# Successive mutations of a minibinder against DivK

The target was the polar-differentiation response regulator DivK from Planctomycetia, possibly only one domain of the full protein. Its site lay where a helical face meets a neighbouring loop.

Target sequence: MASPPSRSPDAPARNSRVLIVDDNKDLALSLARLLSILGYEVRTEFDGARGIEAAREFQPRAILLDIGLPRIDGYQVARTLRDEGLNMLIIAISGYGQEEDRRRSQQAGMDHHVTKPVDVKTIASLIGDPA

Starting minibinder, 64 residues: MLILVLEIEMDDEEFDDLLEELAEIFNSGYYPDEDDITILYSGNTKVIAKKDGNTFTFSIYTDD

Modelled complex:
Amino acid sequence: MASPPSRSPDAPARNSRVLIVDDNKDLALSLARLLSILGYEVRTEFDGARGIEAAREFQPRAILLDIGLPRIDGYQVARTLRDEGLNMLIIAISGYGQEEDRRRSQQAGMDHHVTKPVDVKTIASLIGDPA
Amino acid sequence: MLILVLEIEMDDEEFDDLLEELAEIFNSGYYPDEDDITILYSGNTKVIAKKDGNTFTFSIYTDD
């Protein structure tokens, strides 16, 4: 009896939904279009509070999360989601010259931390095929 | 400062459609592809799309 007693709630690991949370609107929208070409269903939010709300509503497979968000930064977003029991993949993206401590990212519950510049194919490999 | 890169294979129609979508995001025109290079910009953000046969590279830059 090694199997879990029931399937994962929301089993969203196989869905194609990706949430981008980044206050740079042109970048976020451009990245969303590029990911859409790769087959993902993408939603964008431009601040941490809206990102948290969208994570609840949209139930994405993965969140691409800018760390340097104003007011509620990416670490706070990740901690909030994990405190609520949300287990989607969180990929933190830090800006140039703002490299972050891997321990801090891990402690906030982030699964991966990527420093700009970001290869979109690398992001896609971390998320997994949209299938 | 380079922020993001995508290299991907697509046909010319897919590429033209993507450029139109990106241009709408940037509310900007783009230059004819004389050297297989297209540049889009808005404020502090610039996208360079380079075509090499059926392989296309998108690079996004910002001044942040």
């Amino acid at each position: 009896m090694a199997s879990p007693p029931s399937r994962s709630p929301d089993a969203p690991a196989r869905n194609s939904r990706v949430l981008i949370v980044d206050d740079n609107k042109d970048l976020a929208l451009s990245l969303a279009r590029l990911l859409s070409i790769l087959g993902y269903e993408v939603r964008t939010e431009f601040d941490g509070a809206r990102g948290i709300e969208a994570a609840r509503e949209f139930q994405p497979r993965a969140i691409l999360l800018d760390i340097g968000l104003p007011r509620i930064d990416g670490y706070q977003v990740a901690r909030t989601l994990r405190d609520e029991g949300l287990n989607m993949l969180i990929i933190a993206i830090s800006g140039y010259g703002q490299e972050e401590d891997r321990r801090r990212s891990q402690q906030a519950g982030m699964d991966h931390h990527v420093t700009k510049p970001v290869d979109v194919k690398t992001i896609a490999s971390l998320i997994g095929d949209p299938a | 400062m380079l922020i993001l890169v995508l290299e991907i294979e697509m046909d010319d129609e897919e590429f033209d459609d993507l450029l139109e979508e990106l241009a709408e995001i940037f509310n900007s025109g783009y230059y004819p592809d004389e050297d297989d290079i297209t540049i889009l910009y808005s404020g502090n953000t610039k996208v360079i799309a380079k075509k090499d046969g059926n392989t296309f590279t998108f690079s996004i830059y910002t001044d942040d």

The target's helical face ran from Asp26 to Leu38, and its loop from Lys116 to Asp119, leading into Val120 and Lys121. The binder laid its first strand along the loop and its first helix against the helical face. All structures and binding outcomes described here were computed rather than measured. Each step mutated the incumbent, the best design up to that point, and only an improved variant replaced it.

## 1. M1F/V5T/M10P

Set against the incumbent, the M1F/V5T/M10P variant was predicted to bind less well. Binder Met1 had rested on target Tyr96, Val5 had made backbone hydrogen bonds to target Val118 and Val120, and Met10 had grazed target Ile37. The variant could not be placed reliably, which left the cause open.

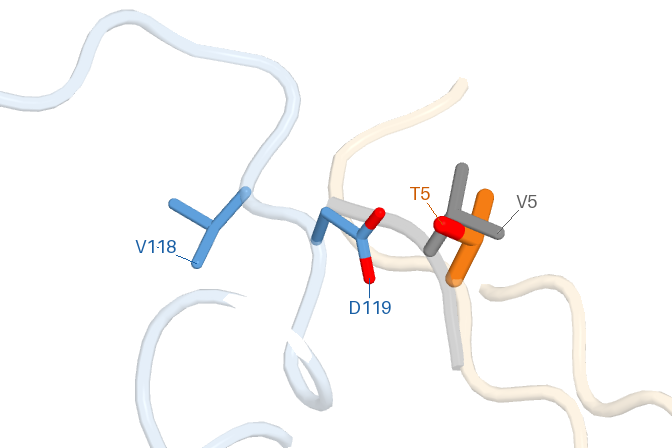
V5T beside target Val118 and Asp119, with the old side chain gray, the new one orange and target residues blue. Throughout, dashed lines are the polar contacts of just the one model drawn; the text follows the consensus of the predictions, so the two can differ.

## 2. L4A/F58S/I60A

L4A/F58S/I60A greatly impaired predicted binding. Binder Leu4 had met target Leu31 and Val120, while Phe58 and, faintly, Ile60 had reached target Leu34. No dependable complex emerged. Shrinking three hydrophobic side chains together probably removed packing at the interface or within the binder.

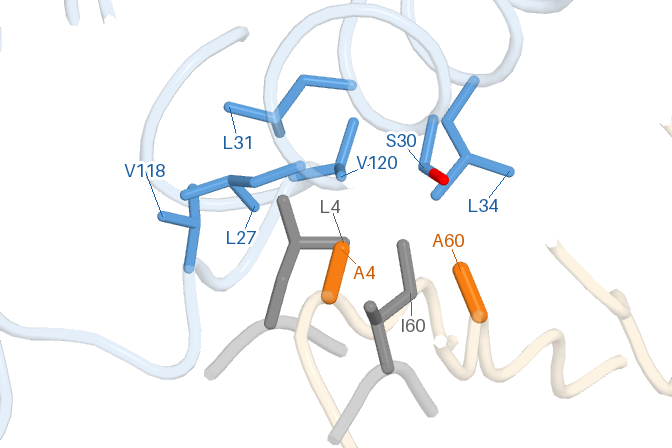
L4A and I60A near target Leu27, Leu31, Leu34 and Val120.

## 3. L22I/D64E

In predicted binding, the L22I/D64E variant was essentially unchanged. Binder residue 22, in the helix, traded contact with target Ser30 for a glancing one with Leu34, and the terminal residue lost its faint contact with target Asn24. Both conservative replacements seemed tolerable, but neither was kept.

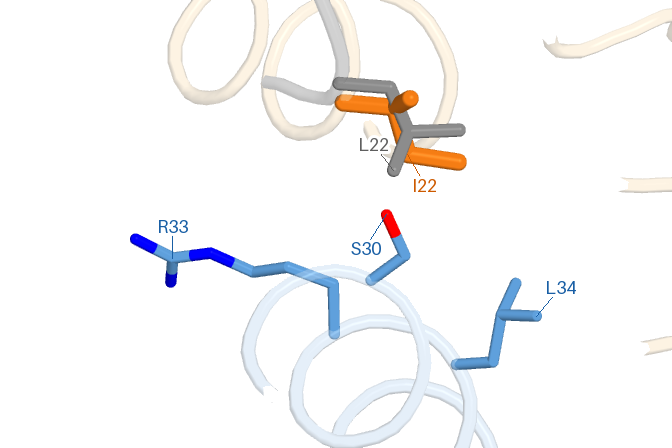
L22I near target Ser30, Arg33 and Leu34.

## 4. I3L/L6F/E21D

The binder with I3L/L6F/E21D was predicted to outbind the incumbent, and replaced it. In the strand, Phe6 kept target Leu34 and Val120 and exchanged Lys121 for Leu38, plausibly covering more hydrophobic surface. In the helix, Asp21 formed a salt bridge with target Arg33, which the glutamate had only brushed. Leu3 lost contact with target Leu27 and Lys116 but kept the backbone bond to Val118. Binder Leu4 and Met10 also gained target Leu34 and Ile37, respectively. No mutation could be credited alone.

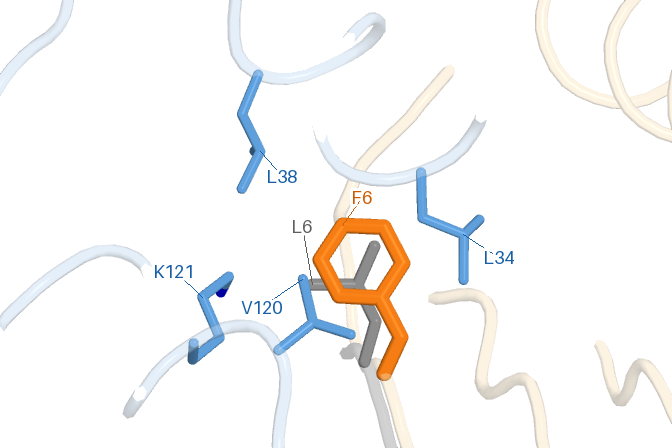
L6F among target Leu34, Leu38, Val120 and Lys121.

## 5. L3S/F6W/I25M

Compared with the new incumbent, L3S/F6W/I25M was computed to bind more weakly. Binder Ser3 kept the backbone bond and touched target Leu27, Trp6 added target Ile37, and Met25 added target Arg33 to Leu29. Binder Met10, however, lost Ile37. The larger ring may have displaced it, but the contacts did not clearly explain the decline.

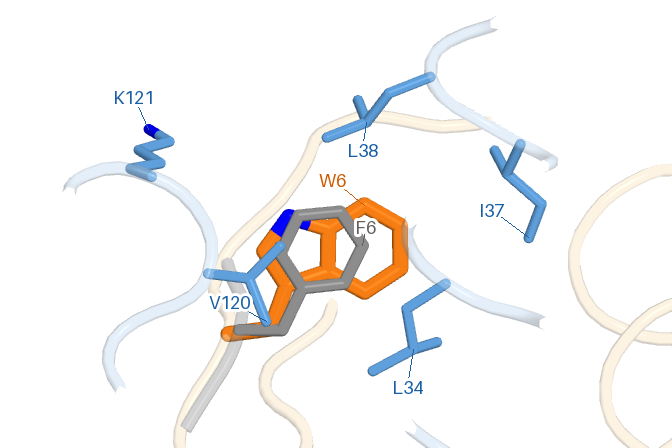
F6W among target Leu34, Ile37, Leu38 and Val120.

## 6. L3K/L4T/L18F

L3K/L4T/L18F sharply weakened predicted binding and left the binder's position uncertain. Binder Leu3 had paired with target Val118, Leu4 had sat among target Leu27, Leu31, Leu34 and Val120, and Leu18 had met target Arg33, Leu34 and Ile37. A small, polar threonine would fill the hydrophobic hollow at position 4 poorly, although the other mutations may have contributed.

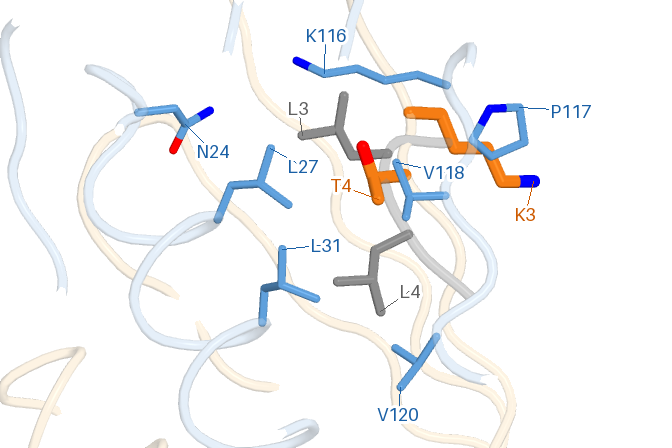
L4T and L3K near target Leu27, Leu31, Val118 and Val120.

## 7. V5T/D21N/L22E

Predicted binding of the V5T/D21N/L22E variant was severely impaired, with no trustworthy pose. Neutral Asn21 could not reproduce the binder's salt bridge to target Arg33, and Glu22 put a charge where leucine had lain against target Ser30. V5T again altered the paired strand, but its own effect remained unresolved.

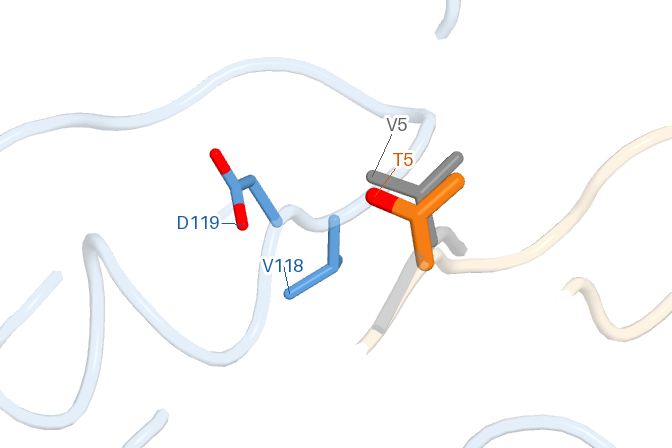
V5T beside target Val118 and Asp119.

## 8. L2T/L22I/T45H

The binder with L2T/L22I/T45H was predicted to fall far short of the incumbent and could not be docked convincingly. Binder Leu2 had covered target Pro117, and Thr45, in the third strand, had hydrogen-bonded to target Asp26. Since L22I had been tolerated in step 3, the smaller Thr2 or bulkier His45 was the likelier cause.

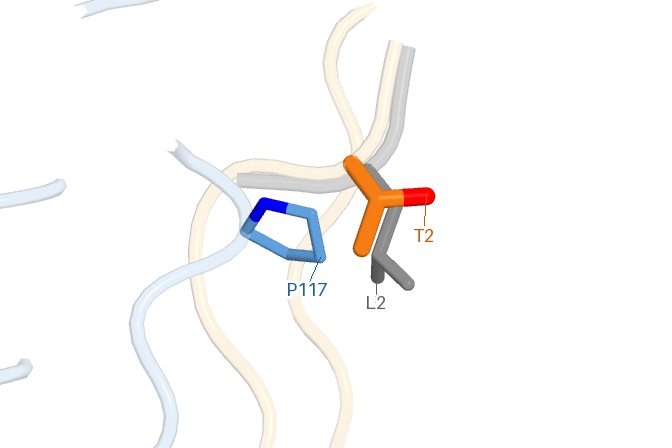
L2T beside target Pro117.

## 9. L4E/E7Q/L18F

Against the incumbent, L4E/E7Q/L18F proved far inferior in predicted binding, and no reliable pose resulted. Burying binder Glu4 among the target's leucines would be costly. Binder Glu7 had bonded to target Lys121 through a backbone hydrogen bond, which glutamine could in principle retain. L18F, also present in step 6, remained another suspect.

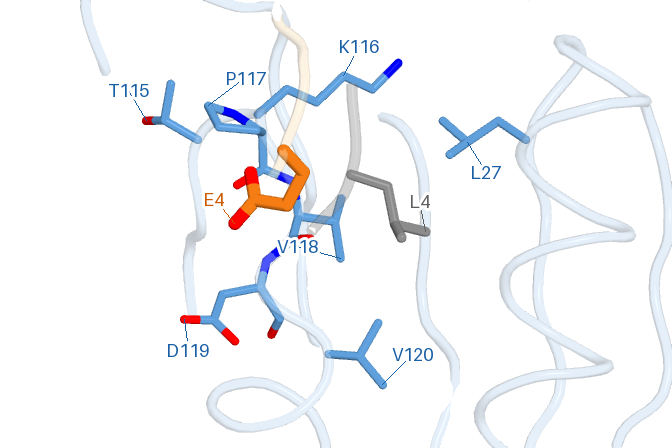
L4E near target Leu27, Val118 and Val120, with the variant laid onto the earlier pose.

## 10. I8A/L18V/L22F

I8A/L18V/L22F hardly moved predicted binding and was not kept. Binder Ala8 lost faint contacts with target Ile37 and Leu38, and Val18 held Ile37 but released Arg33 and Leu34. Binder Phe22 added target Leu34 to Ser30, Phe58 also reached Leu34, and Phe6 took over Ile37 from Met10. The aromatic rings may have compensated for the smaller side chains.

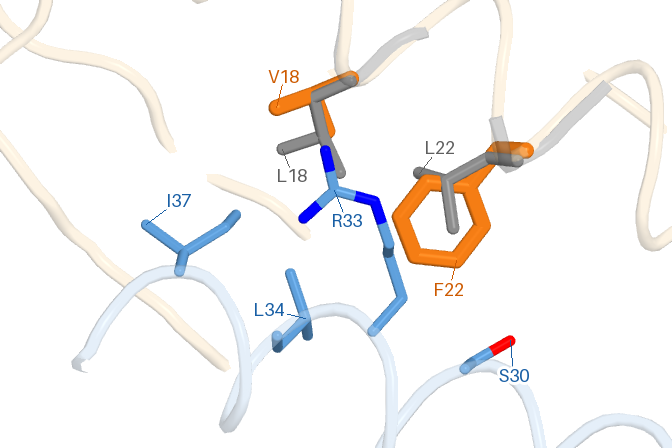
L18V and L22F facing target Ser30, Arg33, Leu34 and Ile37.

## 11. V5M/F26L

Predicted binding improved with V5M/F26L, which became the incumbent. Binder Met5 preserved the backbone bonds to target Val118 and Val120 but lost valine's contact with Asp119. Binder Leu26 lay against target Asp26, as the phenylalanine had. These contacts did not account for the gain.

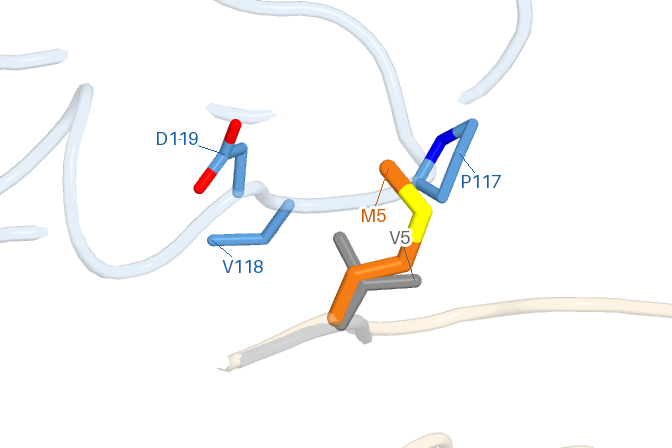
V5M beside target Pro117, Val118 and Asp119.

## 12. D17E/N44Y/F58V

The binder with D17E/N44Y/F58V was predicted to surpass the incumbent and was carried forward. Binder residue 17 only skimmed target Arg33 before and after, and residues 44 and 58 had no persistent contact with the target in either design. Any benefit was presumably indirect, perhaps through the binder's own fold.

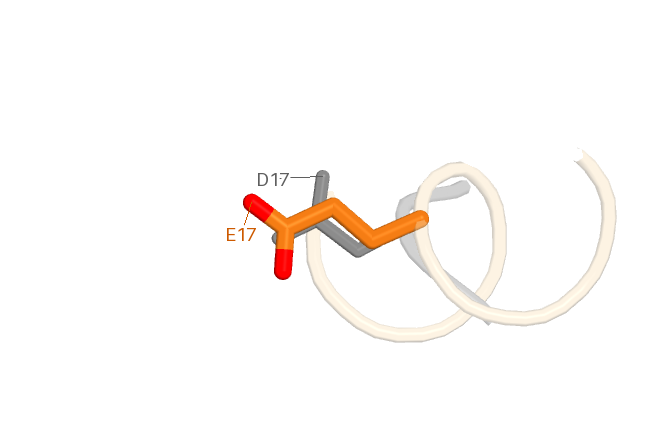
D17E, with no target residue close enough to be drawn.

## 13. L3F/F6Y/I8V

Set against the incumbent, L3F/F6Y/I8V was predicted to be inferior, and its pose differed. Binder Phe3 left target Leu27 and Val118 for Tyr96. Tyr6 moved from target Leu34 and Leu38 into a region including Leu27, Leu31 and Val118, while Val8 took up Leu34, Val120 and Lys121. The strand had apparently slid along the site, losing the backbone bond at position 3.

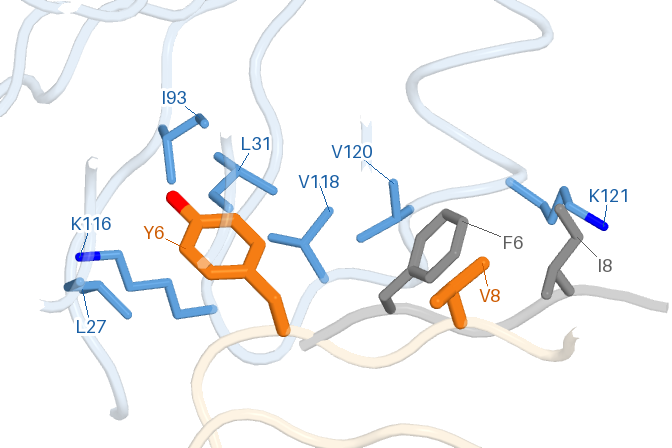
F6Y and I8V near target Leu27, Leu31, Val120 and Lys121, with the old binder laid onto the new pose.

## 14. M1Q/S42G/I60L

M1Q/S42G/I60L strengthened predicted binding, and all three mutations were kept. Binder Gln1 stayed against target Tyr96, Gly42 gave up a hydrogen bond to target Asp26, and Leu60 lightly touched Asp26 and Leu27 as well as Ser30. Binder Leu4 gained target Ser30 and Val118, and Met5 gained Asp119. Closer seating of the strand may have outweighed the lost bond.

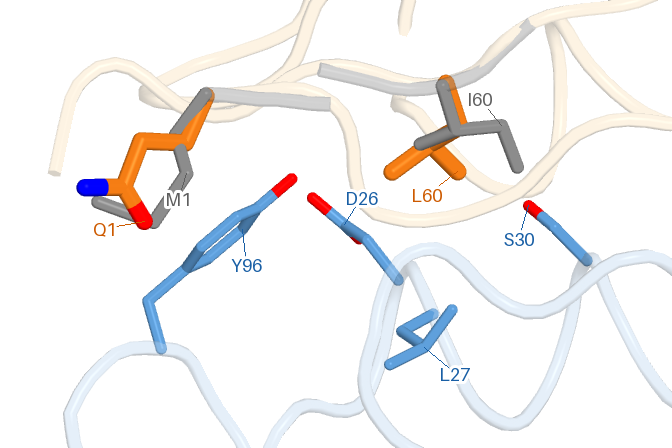
I60L and M1Q near target Asp26, Leu27, Ser30 and Tyr96.

## 15. S28A/I39Y/T45S

In predicted binding, S28A/I39Y/T45S was about level with the incumbent, which stayed. Binder residues 28 and 39 remained out of regular contact. Ser45 lost threonine's packing against target Asp26 but kept the hydrogen bond, suggesting that the hydroxyl mattered more than the methyl. Binder Leu60 also settled against target Leu27.

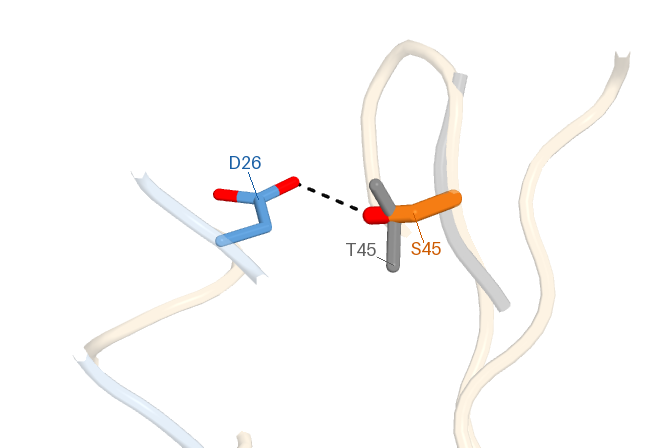
T45S beside target Asp26.

## 16. E17L/L18F/I25L

The binder with E17L/L18F/I25L was predicted to underperform the incumbent by a wide margin. Binder Leu17 lost a faint contact with target Arg33, Leu25 shifted from target Leu29 to Arg33, and Met5 lost target Pro117, although binder Leu26 gained target Asp26. Phe18 kept the leucine's partners, so the contacts explained little. Every variant containing L18F had fared much worse, suggesting crowding, but it was never tested alone.

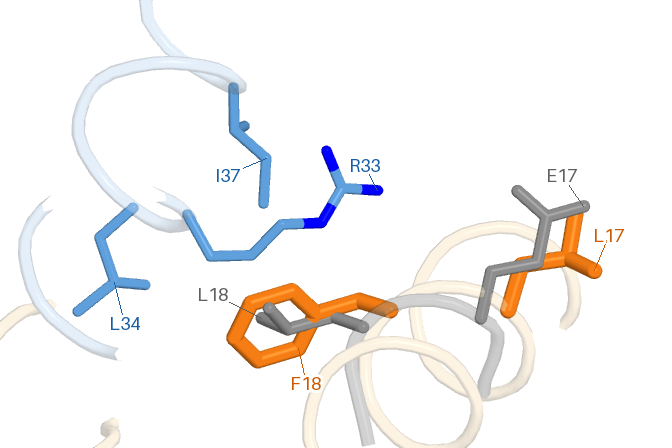
L18F and E17L near target Arg33, Leu34 and Ile37.

## What the target wanted from a binder

The best design came from step 14 and also carried the mutations of steps 4, 11 and 12. It was predicted to bind far better than the start, with a confidently modelled interface.

Final sequence: QLLLMFEIEMDDEEFDELLEDLAEILNSGYYPDEDDITILYGGYTKVIAKKDGNTFTVSLYTDD

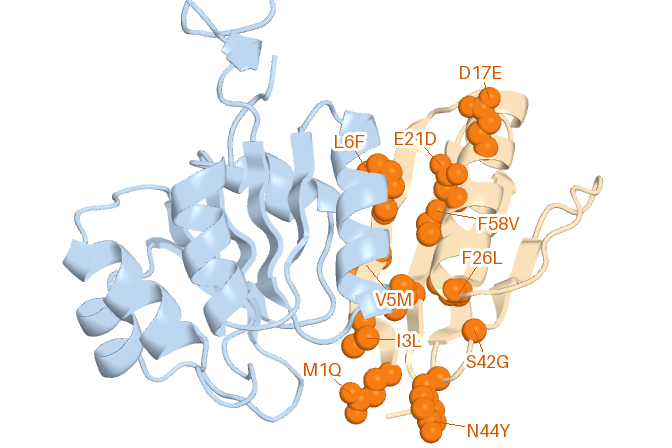
The final complex, with the target pale blue, the binder pale orange and side chains differing from the start as orange spheres.

The predictions favored a binder strand paired with target Val118 and Val120 through the backbones of positions 3 and 5. Along it, they favored Leu2 against target Pro117, Leu4 in the hollow of target Leu27, Leu31, Leu34 and Val120, and Phe6 against target Leu34 and Leu38. In the binder helix, they favored aliphatic residues at 18 and 25, a hydrophobic one at 22, and Asp21 opposite target Arg33. A small hydroxyl side chain at binder position 45 suited target Asp26.

Variants predicted to bind worse carried small, polar or charged residues at binder position 4, threonine at 2 or 5, tryptophan or tyrosine at 6, phenylalanine at 18, asparagine at 21 with glutamate at 22, or histidine at 45. These are the choices to avoid, provisionally, since each came with other mutations.